Designing a minibinder against a Sphingomonadaceae phage tail protein

A methionine sits at the center of the binding site on this Sphingomonadaceae phage tail protein, with leucines and an isoleucine around it and acidic side chains close by.

The target sequence is: MTDATTIDLRTVTLDTPVMRGEQTIASLQVRKPHGGELRGLSLSALLNLEYVALETLLTRVTIPPLIKQEVASLDPSDLIQLGSEIMDFLLPKAAKEALSPNG

The starting binder, an 80-residue helical miniprotein, is: MDLIEEIEEALEELDEMEKEAEEEGGDDESKFILSIFRYWFNLILELAKKKGKGKSKKLRRIFRKIYRLMRRFFRSIFRQ

Here is the predicted structure of the unmutated complex.
């Protein structure tokens, strides 16, 4: 049981819960994407909240994992909050790569 | 201060950052990242104008995270 020391998790409380049949998902966690999970996704697309890139990544890094239909039905403020956590995870790495030629 | 006013002040601050990037010969990557922050602030601003007080609290949290990231980025590139 290792909080935050192994996986950096961000908890997001949804303004509009996701309904899964009789289940209600009122909050989720977003984890830091692994480098392989970013393969095929444009960093610029994610930072600009381009929907297809964001949808794809959210199905991979949310806990419980959201499906495409559920991402499409998110309240805009919830979607943007999830995107802000992804930006927070990714932006420091981009700044480090700008300062380091090793990338 | 009202959230809308805070966002508008951040956009003015961003205007100055973009001007400095242009005048100091900032590279295209830095200018692109500044444009991302502008996109985010405009998006939050639109939502703040449409949403009630309950959404304002969440939008303020999002705004503060983005603003903090903008300031950190600018200091790392332009030493301010």
């Amino acid at each position: 049981m290792t909080d935050a020391t192994t996986i950096d998790l961000r908890t997001v409380t949804l303004d509009t819960p996701v309904m899964r049949g009789e289940q209600t998902i009122a909050s989720l966690q977003v984890r830091k994407p692994h480098g392989g999970e970013l393969r095929g996704l444009s960093l610029s697309a994610l930072l600009n909240l381009e929907y297809v890139a964001l949808e794809t990544l959210l199905t991979r890094v949310t806990i419980p994992p959201l499906i495409k239909q559920e991402v499409a039905s998110l309240d805009p403020s919830d979607l943007i909050q999830l995107g802000s956590e992804i930006m927070d995870f990714l932006l420091p790495k981009a700044a480090k790569e700008a300062l380091s030629p090793n990338g | 201060m009202d959230l809308i006013e805070e966002i508008e002040e951040a956009l003015e601050e961003l205007d100055e950052m973009e001007k400095e990037a242009e005048e100091e010969g900032g590279d295209d990557e830095s200018k692109f990242i500044l444009s991302i922050f502008r996109y985010w602030f405009n998006l939050i601003l639109e939502l703040a104008k449409k949403k009630g007080k309950g959404k304002s609290k969440k939008l303020r949290r999002i705004f503060r995270k983005i603003y903090r990231l903008m300031r950190r980025f600018f200091r790392s590139i332009f030493r301010q």

The binder's second helix lies across that methionine, Met87, and the target's Leu47, Leu49 and Ile80, while its third helix offers lysines to the acidic residues. All structures and binding changes here are computed by a prediction model, and none is measured. Substitutions always refer to the binder.

The first variant combines W40I, K55Y, I62S and R72V, and is predicted to bind worse than the start. Binder Trp40 hydrogen-bonds to the target's Leu47 backbone and spreads over Leu49, Ile80, Gly83, Ser84 and Met87, whereas isoleucine reaches only Gly83. Tyr55 gives up salt bridges to target Asp15 and Asp75, and Ser62 loses most of its packing. Val72 finds new hydrophobic contacts, but the whole binder shifts, so blame is hard to assign.

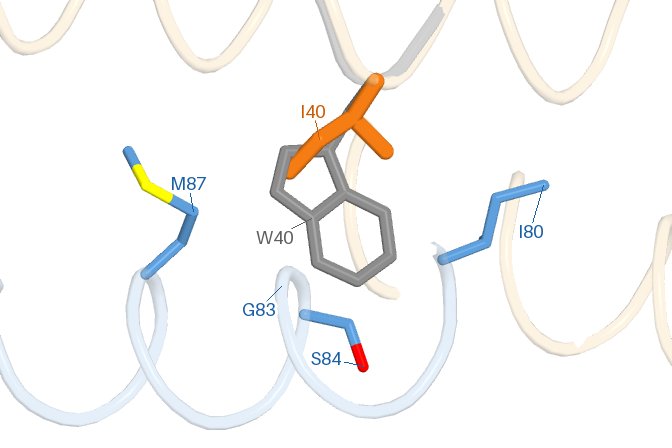
W40I, with the old binder laid onto the new pose, the old side chain gray, the new one orange, and target Ile80, Gly83, Ser84 and Met87 blue. Each close-up shows one of several predicted models, with close polar atoms joined by dashes; the text follows the consensus of the predictions, so the two can differ.

K65H alone outperforms the start in silico and becomes the running best. The third-helix lysine forms salt bridges with target Glu85 and Asp88, but also lies near the positive Arg10. Histidine hydrogen-bonds to target Ser84 and Asp88 instead. Being mostly neutral, it plausibly keeps polar contact while easing the repulsion.

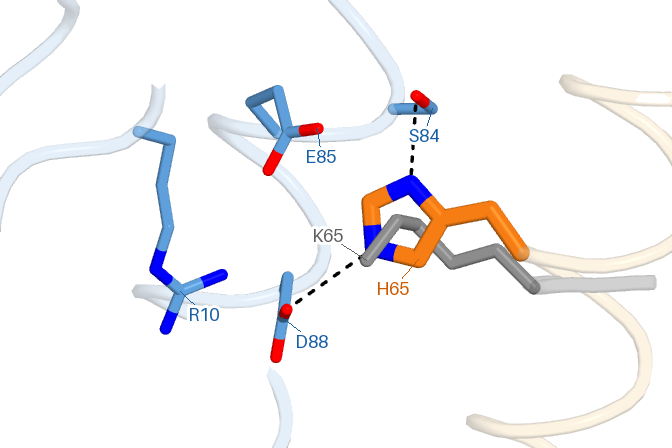
K65H beside target Arg10, Ser84, Glu85 and Asp88.

I62Y gives a far poorer predicted binder. The isoleucine rests against target Ile80 and Gln81, and with tyrosine there the binder cannot be placed reliably. The ring may simply be too large for this spot between helices.

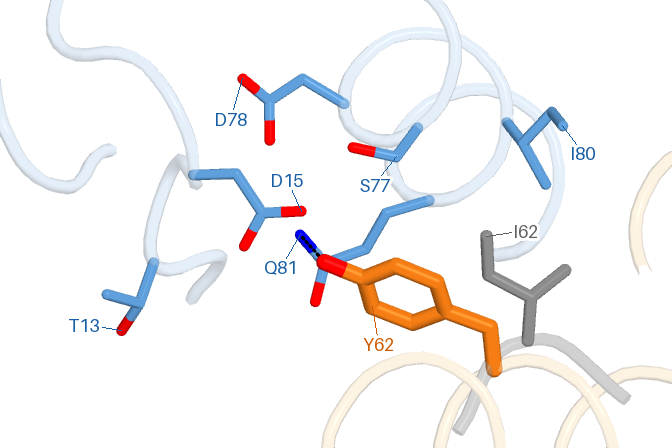
I62Y near target Asp15, Ser77, Ile80 and Gln81.

With D28R and L69M, the design is predicted to bind better, and both carry forward. Binder Leu69 touches target Asp88 in the running best, while the longer, flexible methionine also reaches Met87. Binder His65 switches its hydrogen bonding to target Glu85. Position 28 has no lasting contact either way, making Met69 the likelier contributor, though it is not tested alone.

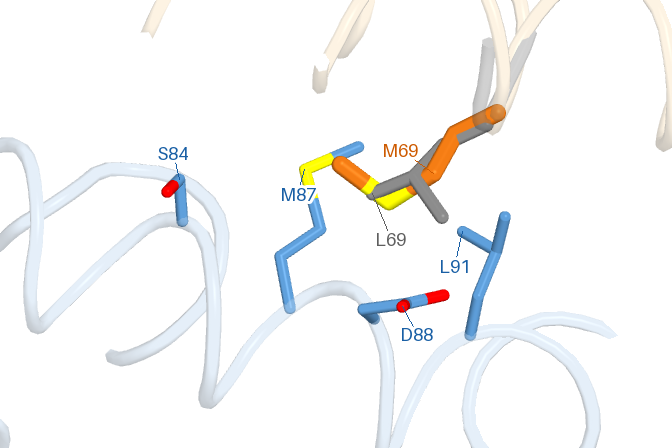
L69M among target Ser84, Met87, Asp88 and Leu91.

The pair L43M and R72H underperforms in silico. Met43 adds target Leu49 to its contact with Ile80, but His72 drops the arginine's salt bridge to target Asp88, and binder His65 loses its bond to Glu85. The polar losses may outweigh the added packing.

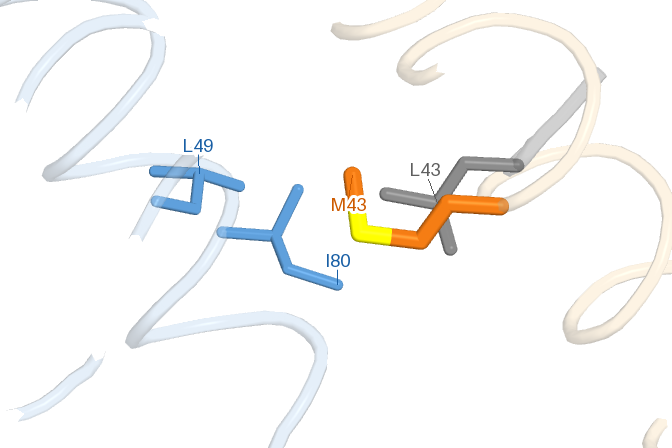
L43M next to target Leu49 and Ile80.

A variant carrying E29A, I33V, W40N and G54E is predicted to bind worse. Asn40 preserves the hydrogen bond to the target's Leu47 backbone but no longer covers Ile80, Gly83 or Ser84. Val33 only grazes target Leu91 and Ala94, where isoleucine packs against both. Ala29 still meets target Ala98 and position 54 stays out of contact, so lost hydrophobic coverage is a reasonable explanation.

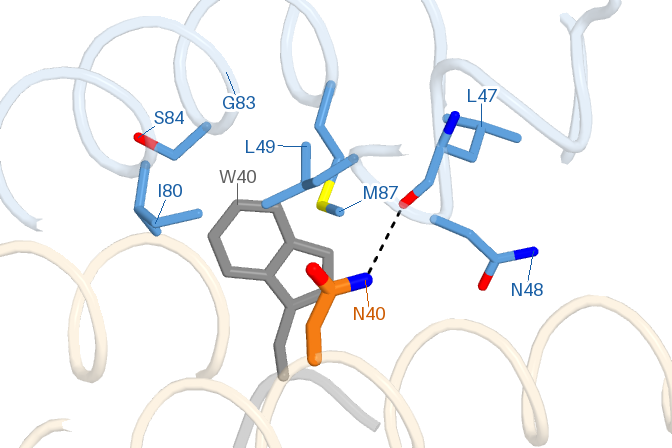
W40N with target Leu47, Leu49, Ile80 and Met87.

Together, I33V and I62V make a poorer predicted binder. Each removes a single carbon, yet Val62 still touches target Ile80 and Gln81, while Val33 lets go of Leu91 and Ala94. That points tentatively to position 33.

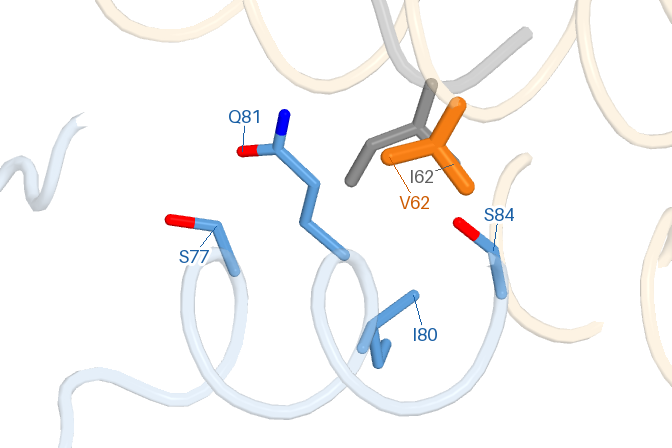
I62V against target Ser77, Ile80, Gln81 and Ser84.

I62P with F73Y underperforms the running best in silico. Proline retains the contacts with target Ile80 and Gln81, and Tyr73 gains packing against Leu91 and Ala95. However, binder Lys58 loses its hydrogen bond to the target's Thr13 backbone and its salt bridge to Asp15. Proline cannot donate a helical hydrogen bond and may distort the turn that positions this lysine.

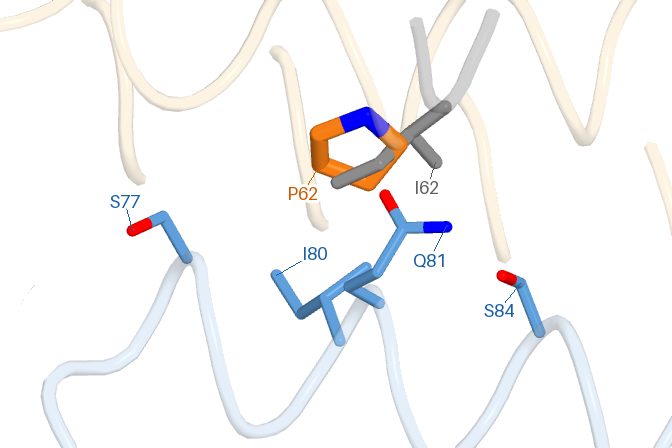
I62P facing target Ser77, Ile80, Gln81 and Ser84.

R28Y leaves predicted binding about the same, and arginine stays. Neither side chain engages the target steadily from the start of the second helix, which suggests that a positive charge there matters little.

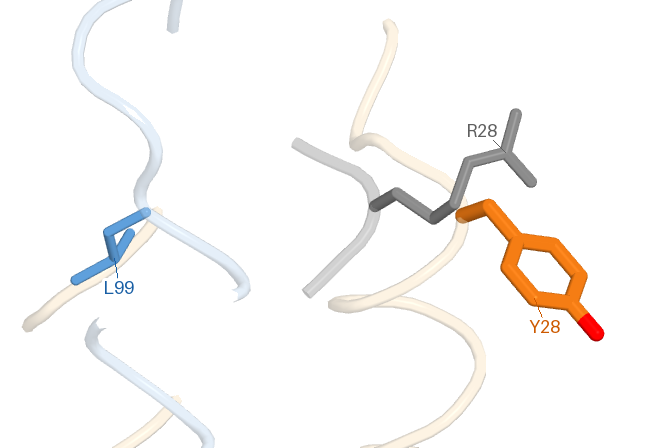
R28Y shown with target Leu99.

The combination of E29A, I33V, W40A and K50M is predicted to bind worse. Ala40 merely brushes target Met87, giving up the tryptophan's hydrogen bond and broad packing, and Val33 hardly reaches target Leu91. Ala29 keeps its contact and Met50 makes no steady one, so nothing replaces what is lost.

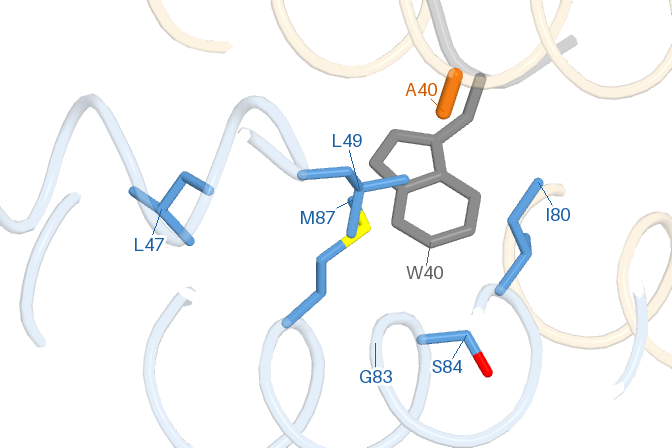
W40A with target Leu47, Leu49, Ile80 and Met87.

F37L plus H65Y yields a far poorer predicted binder. Binder Phe37 spans target Met87 and Leu91, while leucine reaches only Met87, and binder Ile36 slips off that methionine. Tyr65 hydrogen-bonds to target Arg10, Glu85 and Asp88, which looks attractive. Lost aromatic packing or the tyrosine's bulk could be responsible, but the contacts do not readily explain so large a drop.

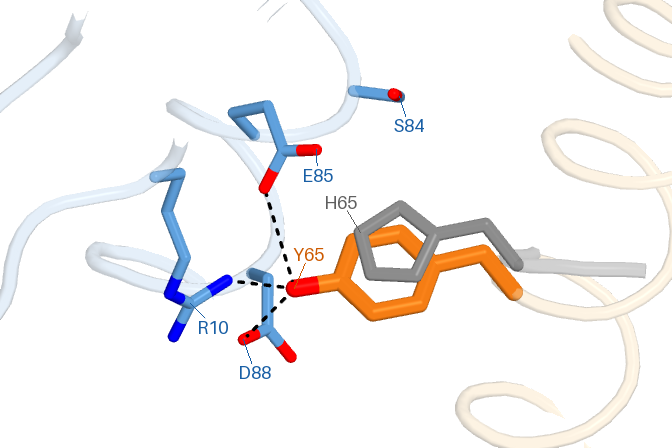
H65Y beside target Arg10, Ser84, Glu85 and Asp88.

A variant with D27T, W40A, K51Y and I62V outperforms the running best in silico and replaces it. Ala40 again sacrifices the tryptophan's contacts, but previously idle positions now engage at both ends of the second helix. Thr27, in the preceding loop, hydrogen-bonds to the target's Ala98 backbone, and Tyr51 bonds to target Asp75 and leans on Ser77. Val62 holds its packing, while binder Leu47 and Leu59 gain target Pro76 and Ser77, respectively. The wider footprint may compensate for the missing ring, although no single substitution can take the credit.

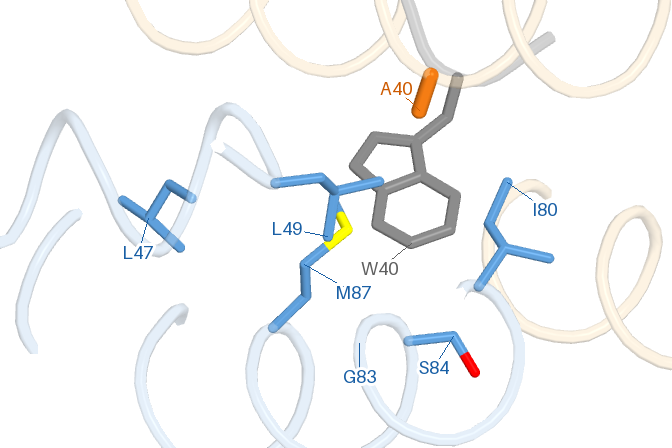
W40A amid target Leu47, Leu49, Ile80, Ser84 and Met87.

Adding I36A and Y39N produces a better predicted binder, which becomes the running best. Ala36 still touches target Leu47, and Asn39 replaces the tyrosine's packing against target Asn48 with a hydrogen bond to its backbone. Binder Phe32, Ile33 and Phe73 pick up target Asn48, Ala94 and Leu91, respectively. The smaller side chains perhaps let the helices settle more snugly.

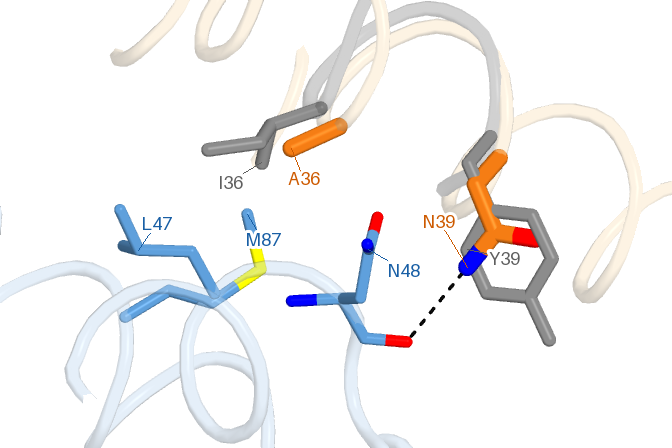
I36A and Y39N alongside target Leu47, Asn48 and Met87.

Y51W and F73Y together are predicted to bind worse. Trp51 rests on target Pro76 but lacks the tyrosine's hydrogen bond to Asp75. Binder Phe73 now covers target Leu91, Ala95 and Ala98, of which tyrosine keeps only Ala95, and binder Thr27 loses its hydrogen bond too. Either substitution could account for the decline.

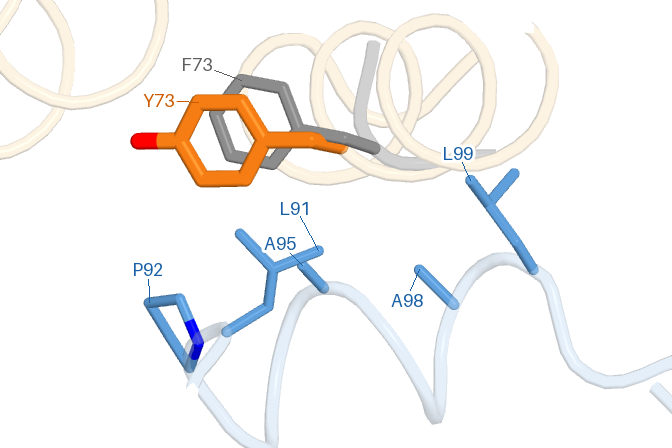
F73Y near target Leu91, Ala95, Ala98 and Leu99.

F32A with A36Q performs on a par with the running best in silico and is not kept. Removing the ring loses contact with target Ser44 and Asn48, while Gln36 reaches Asn48 as well as Leu47. The effects may cancel, or both may be small.

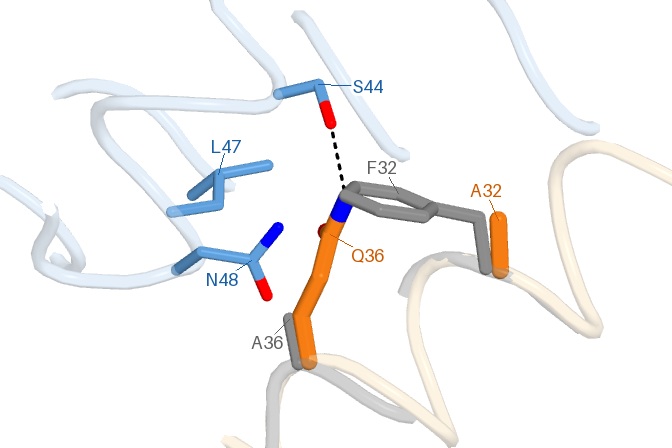
A36Q and F32A by target Ser44, Leu47 and Asn48.

On its own, E29A makes little difference to predicted binding, so glutamate remains. Alanine keeps target Ala98 and loses Pro101, apparently a dispensable contact. This hints that E29A was not the main liability in the earlier combinations.

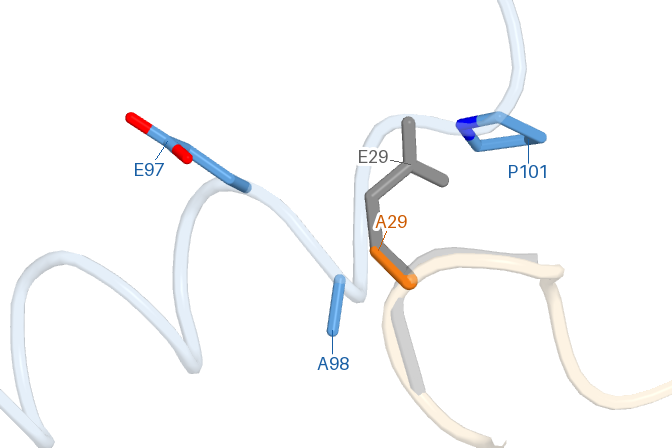
E29A next to target Glu97, Ala98 and Pro101.

The variant with I7V, E29A, H65K and S76F is predicted to bind about equally well, and the running best stands. Lys65 recovers its salt bridges to target Glu85 and Asp88, along with its proximity to Arg10. Phe76 packs against target Ala95 and Leu99, which serine only skims, and Val7 is off the interface. Since lysine fared worse than histidine in isolation, the new ring may be offsetting that cost.

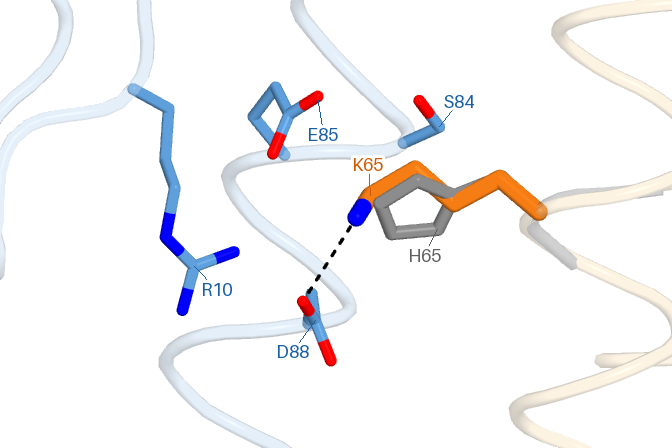
H65K among target Arg10, Ser84, Glu85 and Asp88.

Combining T27Q, A36M, A40F and I66L gives a design that underperforms by a wide margin in silico. Phe40 refills much of the old tryptophan site and Met36 reaches target Met87. Meanwhile Gln27 loses the hydrogen bond to target Ala98, Leu66 leaves Ser84, and binder Leu43 and Leu59 lose target Leu49 and Ser77. Central bulk may pry apart an interface that has adjusted to small residues, though the substitutions cannot be separated.

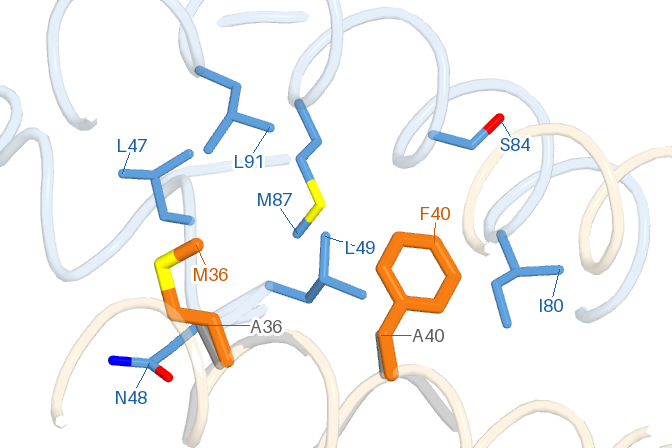
A40F and A36M over target Leu47, Leu49, Ile80 and Met87.

The best design overall carries D27T, D28R, I36A, Y39N, W40A, K51Y, I62V, K65H and L69M, and is predicted to bind far better than the start, with a confidently modelled interface.

Its sequence is: MDLIEEIEEALEELDEMEKEAEEEGGTRESKFILSAFRNAFNLILELAKKYGKGKSKKLRRVFRHIYRMMRRFFRSIFRQ

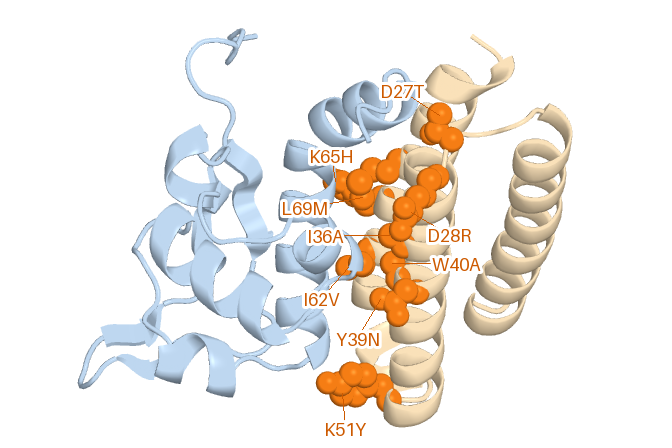
The whole final complex, with the target pale blue, the binder pale orange and side chains that differ from the start as orange spheres.

For this target, the predictions favor a broad hydrophobic face held at its edges by polar contacts. Binder Phe37 and Met69 cover target Met87 and Leu91, Ile33 and Phe73 extend the packing toward target Ala94 and Ala95, and a compact valine or isoleucine at 62 fits against target Ile80 and Gln81. Around these, the favored design uses short hydrogen-bonding side chains at 27 and 39 for the target backbone, and a tyrosine at 51 for target Asp75. Binder Lys55, Lys58 and Arg72 meet acidic residues, while histidine suits position 65, near target Arg10.

The predictions argue against tyrosine or proline at 62 and, less directly, against shortening 33 or 37 or giving up the salt bridges at 55 and 72. The preferred size at 36 and 40 depends on context: variants lacking the tryptophan fare poorly until new edge contacts accompany its removal, after which the best predicted binder has alanine at both.